The target was a DUF4773 domain-containing protein from Bdelloidea, possibly represented here by a single domain.

Target sequence: MFYPFLFLIALNIATISSYETKPNWSGTFNVTPLCNRDVCCCLSGEVNVKEIAYFFMTLSGKLVGQCNGLSTFFLPAIKPSTFSTKLPIVGVMNLSEDSTLVTVESPLGTHCNGRAVRKS

Starting nanobody (VHH), numbered sequentially along the chain: QVQLQESGGGLVQAGGSLRLSCAASGSSYRILLMGWYRQAPGKEREFVATITDLGYTQYADSVKGRFTISRDNAKNTVYLQMNSLKPEDTAVYYCAVLARSRSNPDDDRGYWGQGTQVTVSS

In silico complex, binder last:
Amino acid sequence: MFYPFLFLIALNIATISSYETKPNWSGTFNVTPLCNRDVCCCLSGEVNVKEIAYFFMTLSGKLVGQCNGLSTFFLPAIKPSTFSTKLPIVGVMNLSEDSTLVTVESPLGTHCNGRAVRKS
Amino acid sequence: QVQLQESGGGLVQAGGSLRLSCAASGSSYRILLMGWYRQAPGKEREFVATITDLGYTQYADSVKGRFTISRDNAKNTVYLQMNSLKPEDTAVYYCAVLARSRSNPDDDRGYWGQGTQVTVSS
């Protein structure tokens, strides 16, 4: 009796773990220090990711560093169904399994990588 | 509001090509992003390709190297050149548009076409 109960608990946990978790790209993220502003164009402050009609997203925020005079950005994109997406010019964006951390692998090298943490 | 007119679907043999077109109309909105989704029978709708008003593209892995998206900003028309077609490309292809109100920059909306059938015979 006791062993079958533990087996059912294990099956429920495995069933929950086998469900496809869905990324949540939308929200506001606070940029954390990583990107070298002296040589790179870096995200700054807050980055807003807004979901539009389930399939689209827009990304917006502020820029600092070597951005050729730009101080803000706006990027319409597809909302990824996965935890990783490659965006032209930006690089590879990765979202943590709990959707609280975004990292950017810059095509310009690791000194230009980005990082942001979900606000609240 | 934005209206979408799709064309270019049809029946083609495996290895063949088709070119889809989608024209967006509506003067009150700026078209930020245009693209294509597809839905095969019994499957979920899946992303195919998109292109922004600045020309940046994204592709699903399953179509990279075979499909090319392009855009005519003057006509607000998006094209999908589909080469090396496979039977698994058989689906209804939906034009999708992300638009921004010219009078309210906080008003972004998504629009879908009615779909066009693409059938790839083996």

All structures and binding effects described here were predicted by computation, and none was measured.

## Variant 1: Thr57Tyr and Leu98Tyr

Binder Thr57, in CDR2, grazed target Pro88, while Leu98, in CDR3, packed against target Ile52, Phe56 and Pro76. Following Thr57Tyr and Leu98Tyr, the complex showed severely impaired binding in the prediction, and the starting design remained the baseline. No reliable binding pose emerged. A rigid phenol ring may have fitted poorly in leucine's nonpolar niche, although the two mutations could not be judged separately.

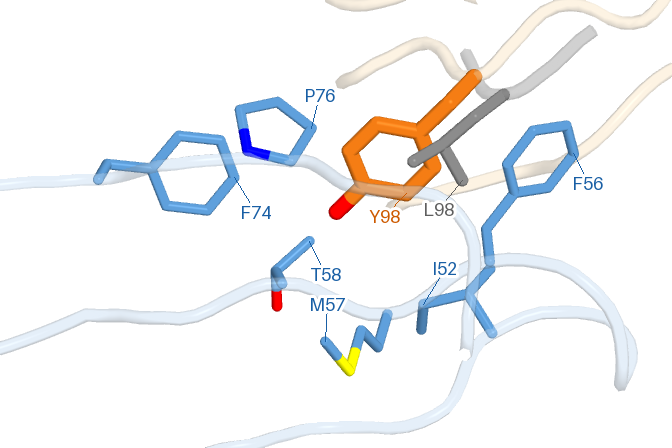
Leu98Tyr near target Ile52, Phe56 and Pro76, with the old side chain gray, the new one orange and target residues blue. In every panel, a dashed line is a polar contact in that particular model; a bond that most other predictions lack is treated as absent in the text.

## Variant 2: Val97Ile

Val97, in the binder's CDR3, made only marginal contact with target Phe56. Versus the baseline, the Val97Ile variant was predicted to be a far weaker binder and was dropped. The model could not place it confidently on the target. So faint a contact did not explain the loss; the extra methylene may have disturbed the nanobody's own packing at the base of the loop.

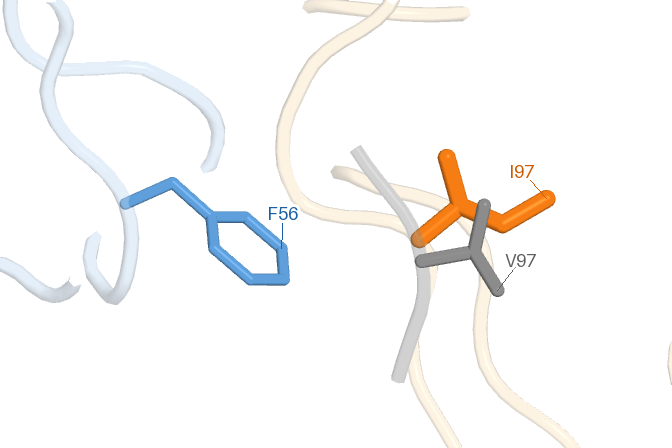
Val97Ile beside target Phe56, with the variant overlaid on the earlier pose.

## Variant 3: Gly110Ala

Binder Gly110, also in CDR3, brushed target Ile52, Ala53 and Phe56. For Gly110Ala, the model expected binding to rise, and this variant became the baseline. Ala110 packed against target Phe56, as did the binder's framework residue Tyr37. The added methyl group probably filled a small gap beside the aromatic ring, and alanine may also have steadied the loop by restricting its backbone.

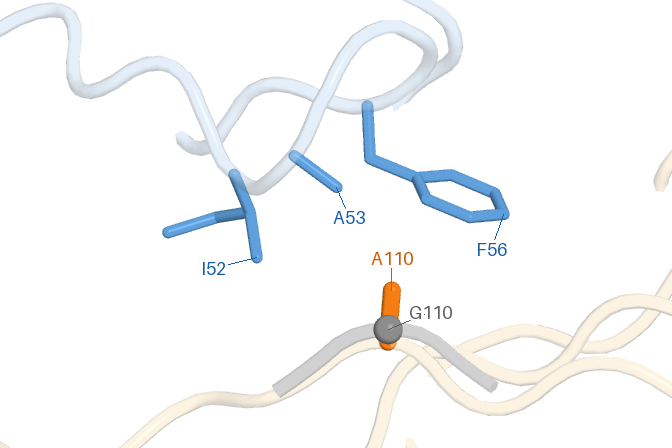
Gly110Ala with target Ile52, Ala53 and Phe56.

## Variant 4: Asp108Phe

Asp108, in the binder's CDR3, rested against target Ile52. Following Asp108Phe, predicted binding was impaired, and the mutation was not kept. The ring retained Ile52 and reached target Thr58 and Phe74. However, binder Arg100 left Phe74, Tyr37 left Phe56, and Gln58 lost a hydrogen bond to the backbone of target Ile78. The new hydrophobic contacts apparently came at the expense of established ones.

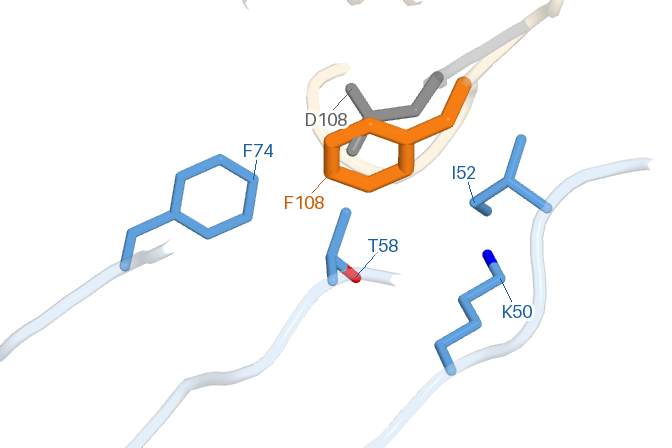
Asp108Phe among target Lys50, Ile52, Thr58 and Phe74.

## Variant 5: Ala96Phe

Binder Ala96, at the start of CDR3, packed against target Phe56. Relative to the baseline, Ala96Phe was computed to be a much weaker binder and was set aside. It yielded no convincing arrangement of the complex. An aromatic side chain was probably too large for the space between the nanobody and the target's own ring.

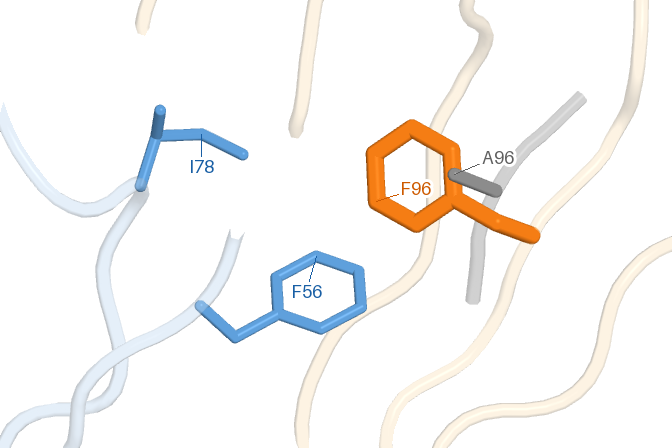
Ala96Phe near target Phe56 and Ile78.

## Variant 6: Asp108His

Binder Asp108, which lay against target Ile52, was next replaced by histidine. For Asp108His, the model expected binding to fall steeply, so aspartate stayed. His108 met target Phe74 instead of Ile52. As with phenylalanine, binder Arg100 lost Phe74 and Gln58 lost its hydrogen bond to target Ile78. Either ring may have competed with Arg100 for the same surface, and both mutations removed a potentially useful negative charge.

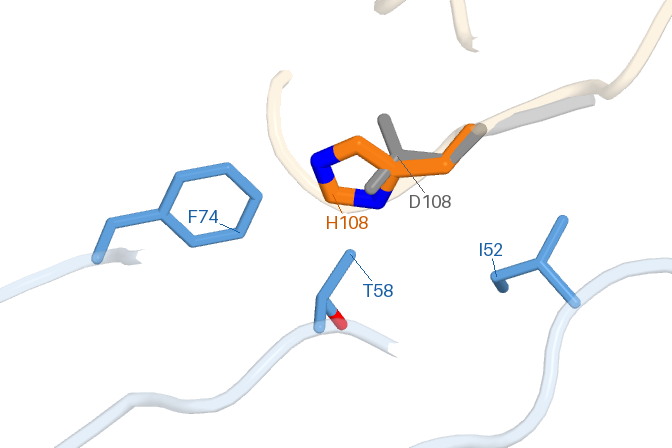
Asp108His with target Ile52, Thr58 and Phe74.

## Variant 7: Leu32Arg

Leu32, in the binder's CDR1, lay against target Phe74 and Pro76. Following Leu32Arg, the modelled complex showed greatly impaired binding, and the baseline was unchanged. Arg32 kept Phe74 but not Pro76, and the hydrogen bond from binder Gln58 to target Ile78 disappeared. Leucine's branched hydrocarbon probably covered both nonpolar rings better than a long, charged side chain that is costly to strip of water.

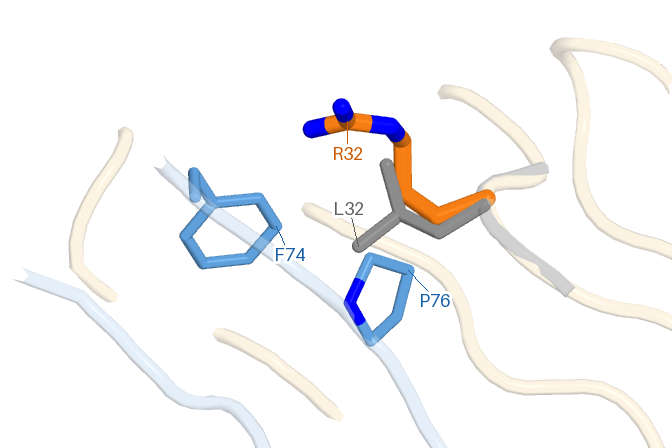
Leu32Arg beside target Phe74 and Pro76.

## Variant 8: Thr52Trp and Leu98Trp

Binder Thr52, in CDR2, lightly touched target Pro76, and Leu98 packed against target Ile52 and Phe56. Against the baseline, the variant with Thr52Trp and Leu98Trp was predicted to bind far more weakly, and neither mutation was retained. Its position on the target was uncertain. Either indole could have been responsible, but the earlier loss involving Leu98Tyr suggested that position 98 had little room for an aromatic ring.

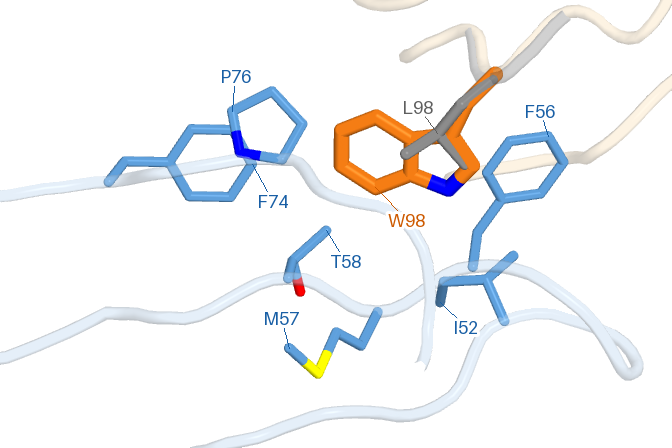
Leu98Trp near target Ile52, Phe56 and Pro76, overlaid on the earlier pose.

## Variant 9: Leu33Met and Arg100Gln

Binder Leu33, in CDR1, contacted target Phe56, Pro76 and Ala77, while Arg100, in CDR3, lay against target Phe74. For Leu33Met with Arg100Gln, the model expected binding to fall, and the pair was discarded.

Met33 kept leucine's partners and added target Ile78, but Gln100 scarcely reached Phe74. Binder Phe47 and Ala96 gained contact with target Phe55, and Asp108 formed a salt bridge with target Lys50. Meanwhile, binder Tyr37 lost Phe56, and the hydrogen bonds from Tyr37 and Gln58 to the target backbone broke. These losses seemed to outweigh the gains, though neither mutation could be singled out.

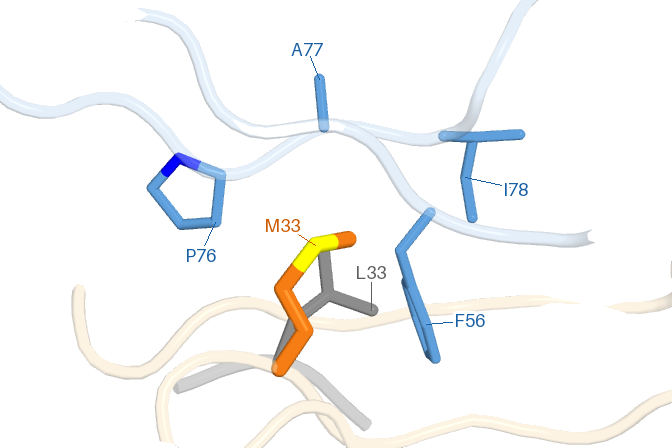
Leu33Met with target Phe56, Pro76, Ala77 and Ile78.

## Variant 10: Leu33Phe and Ala96Leu

Binder Leu33 and Ala96 both packed against target Phe56, with Leu33 also touching Pro76 and Ala77. Following Leu33Phe and Ala96Leu, predicted binding was heavily impaired, and the baseline stood. No dependable pose was found. Enlarging both side chains around the same target ring may have overcrowded the site, but their individual effects remained unknown.

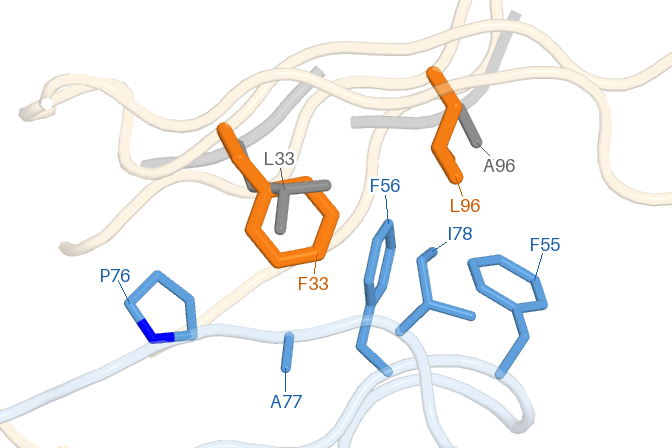
Leu33Phe and Ala96Leu around target Phe55, Phe56, Pro76, Ala77 and Ile78.

## Variant 11: Leu33Ile

Binder Leu33, set against target Phe56, Pro76 and Ala77, was exchanged for its isomer. Compared with the baseline, Leu33Ile was the weaker binder in the prediction and was not adopted. Ile33 kept the same partners, yet binder Tyr37 lost target Phe56, and Gln58 lost both its hydrogen bond to target Ile78 and its contact with Pro88. Branching closer to the backbone may have shifted how the two surfaces met.

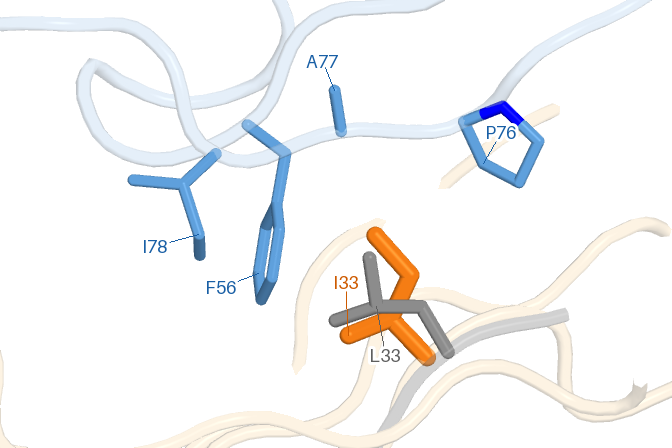
Leu33Ile with target Phe56, Pro76, Ala77 and Ile78.

## Variant 12: Leu33Ala

The same binder leucine, spanning target Phe56, Pro76 and Ala77, was then shortened to alanine. For Leu33Ala, the model expected binding to decline, and leucine was retained. Ala33 reached only Phe56. Binder Gln58 gained packing against target Ile78, but Tyr37 again lost Phe56. Together with the isoleucine result, this suggested that both the reach and the shape of leucine mattered.

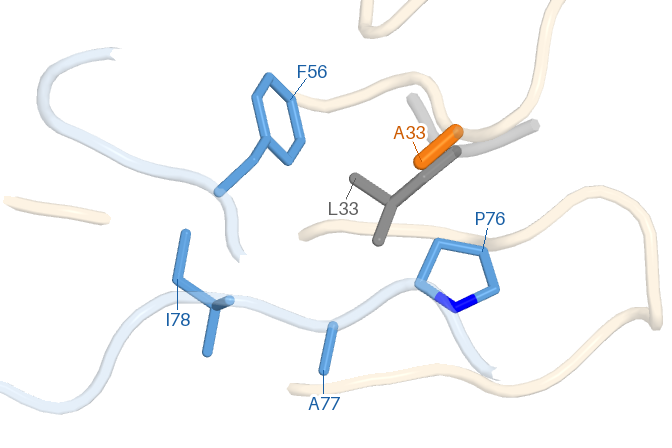
Leu33Ala with target Phe56, Pro76, Ala77 and Ile78.

## Variant 13: Leu54Phe and Ala96Ile

Binder Leu54, in CDR2, had no persistent contact with the target, while Ala96 touched target Phe56. Following Leu54Phe and Ala96Ile, the complex showed improved binding in the prediction, and both mutations entered the baseline.

Binder Phe54 reached target Pro76, and Ile96 packed against Phe56. Binder Tyr56 gained contact with target Leu75 and a hydrogen bond to the Pro88 backbone. In exchange, Tyr37 lost Phe56 and its hydrogen bond to the target Phe55 backbone, and Gln58 left Pro88. Better nonpolar coverage was a plausible cause, although the credit could not be divided. Position 96 evidently accepted some added bulk, with compact isoleucine perhaps fitting where phenylalanine had not.

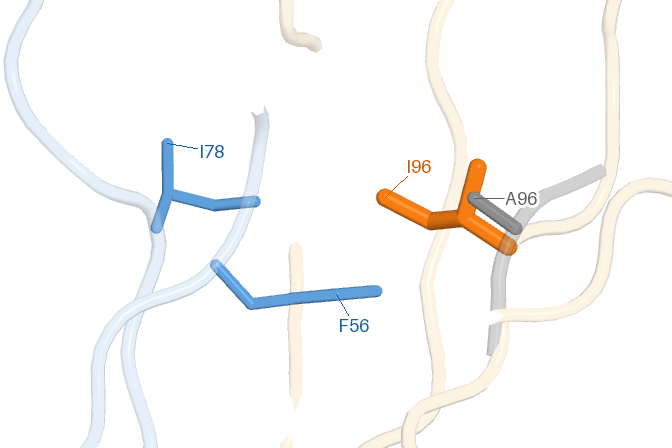
Ala96Ile near target Phe56 and Ile78.

## Variant 14: Thr52Trp

Binder Thr52, now packed against target Pro76, was mutated on its own. Versus the baseline, the Thr52Trp variant was predicted to be the stronger binder, and it became the new baseline. Trp52 hydrogen-bonded to the backbone of target Pro76 and packed against Pro76, Ala77, Leu87 and Pro88. The indole probably suited this site because it combined a broad nonpolar face with a hydrogen-bond donor.

Binder Phe54 moved from target Pro76 to Pro88, and Tyr56 gave up its recently gained interactions. Binder Gln58 formed a hydrogen bond to target Thr85, and framework Arg45 met target Tyr54. The result cast further suspicion on Leu98Trp in variant 8, although the baseline had changed in between.

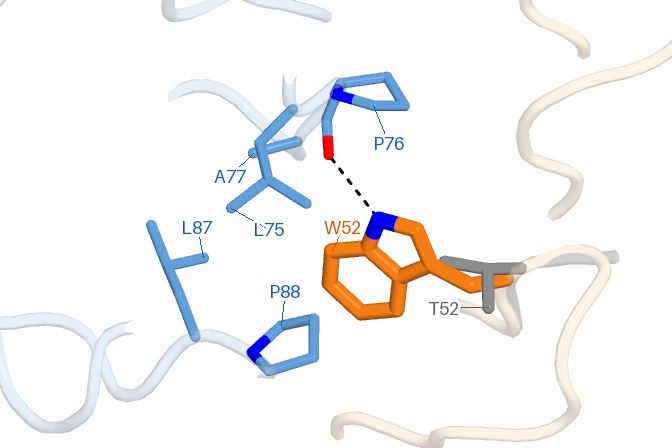
Thr52Trp with target Pro76, Ala77, Leu87 and Pro88, the old binder overlaid on the new pose.

## Variant 15: Leu33Ala and Ala110Leu

Binder Leu33 now contacted target Phe56 and Ala77, and Ala110 also lay against Phe56. For Leu33Ala with Ala110Leu, the model expected binding to drop sharply, and neither was carried forward. The complex had no well-defined pose. Leu33Ala alone had been unfavorable in an earlier baseline, and leucine at 110 may have compounded this by overfilling a gap suited to a methyl group.

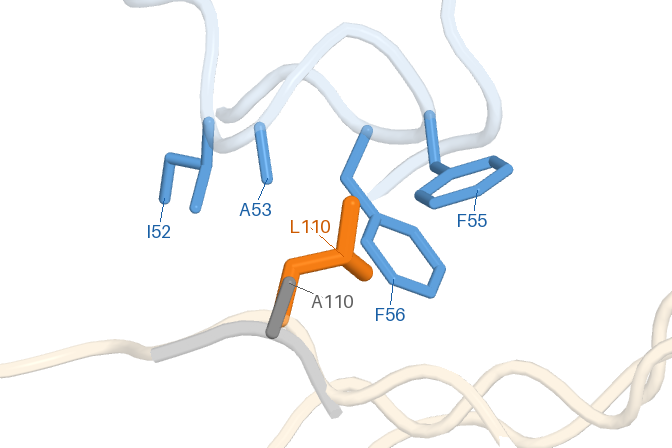
Ala110Leu near target Ile52, Ala53, Phe55 and Phe56, overlaid on the earlier pose.

## Variant 16: Tyr56Gly and Ala110Leu

Binder Tyr56, in CDR2, covered target Leu87 and Pro88, while Ala110 touched target Phe56. Following Tyr56Gly and Ala110Leu, computed binding was severely impaired, and the baseline held. Again, no trustworthy pose was obtained. Glycine removed an aromatic surface and may have loosened the loop. Ala110Leu was common to this loss and the preceding one, which suggested crowding, but it was never tested alone.

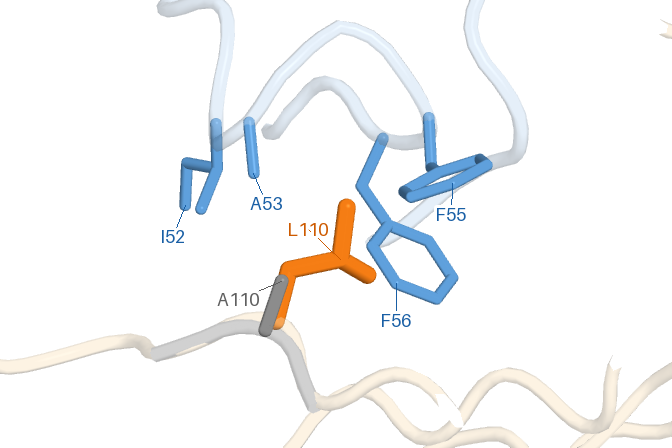
Ala110Leu beside target Ile52, Ala53, Phe55 and Phe56, with this variant superimposed on the earlier pose.

## The final design and the target's preferences

The best design was variant 14, carrying Thr52Trp, Leu54Phe, Ala96Ile and Gly110Ala. It was predicted to bind far better than the starting nanobody, with a confidently modelled interface.

Final sequence: QVQLQESGGGLVQAGGSLRLSCAASGSSYRILLMGWYRQAPGKEREFVATIWDFGYTQYADSVKGRFTISRDNAKNTVYLQMNSLKPEDTAVYYCIVLARSRSNPDDDRAYWGQGTQVTVSS

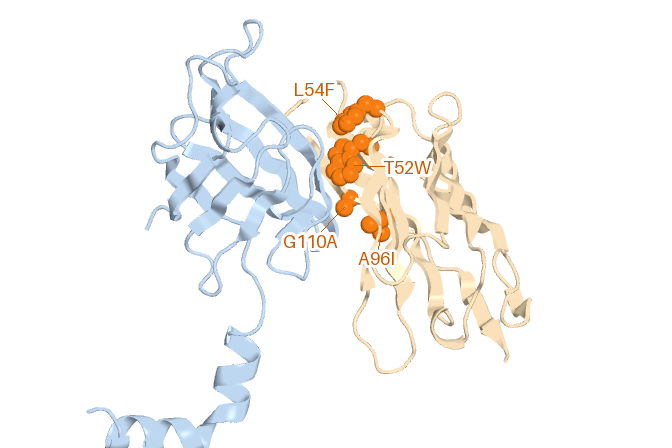
The final complex, with the target pale blue, the binder pale orange and the side chains that differ from the start as orange spheres.

The predictions favored closely fitted nonpolar side chains around the target's strand residue Phe56: leucine at binder positions 33 and 98, isoleucine at 96 and alanine at 110. Leu32 and Arg100 covered target Phe74, while framework residues Tyr37, Phe47, Thr50 and Trp112 together covered target Phe55 and Ile78.

Added aromatic bulk was favored in CDR2, where Trp52 bridged target Pro76 and the Leu87–Pro88 loop, flanked by Phe54 and Tyr56. Hydrogen bonds from Trp52 to the target Pro76 backbone, and from Gln58 to target Thr85 and the Lys86 backbone, completed this patch.

The predictions argued against arginine at binder position 32, isoleucine or alanine at 33, phenylalanine at 96, isoleucine at 97 and rings in place of Asp108. Aromatics at 98, leucine at 110 and removal of the Tyr56 ring also appeared unfavorable, though only in paired mutations. Overall, added contacts tended to help in the model where there seemed to be room for them, and the surface around target Phe56 appeared to leave little to spare.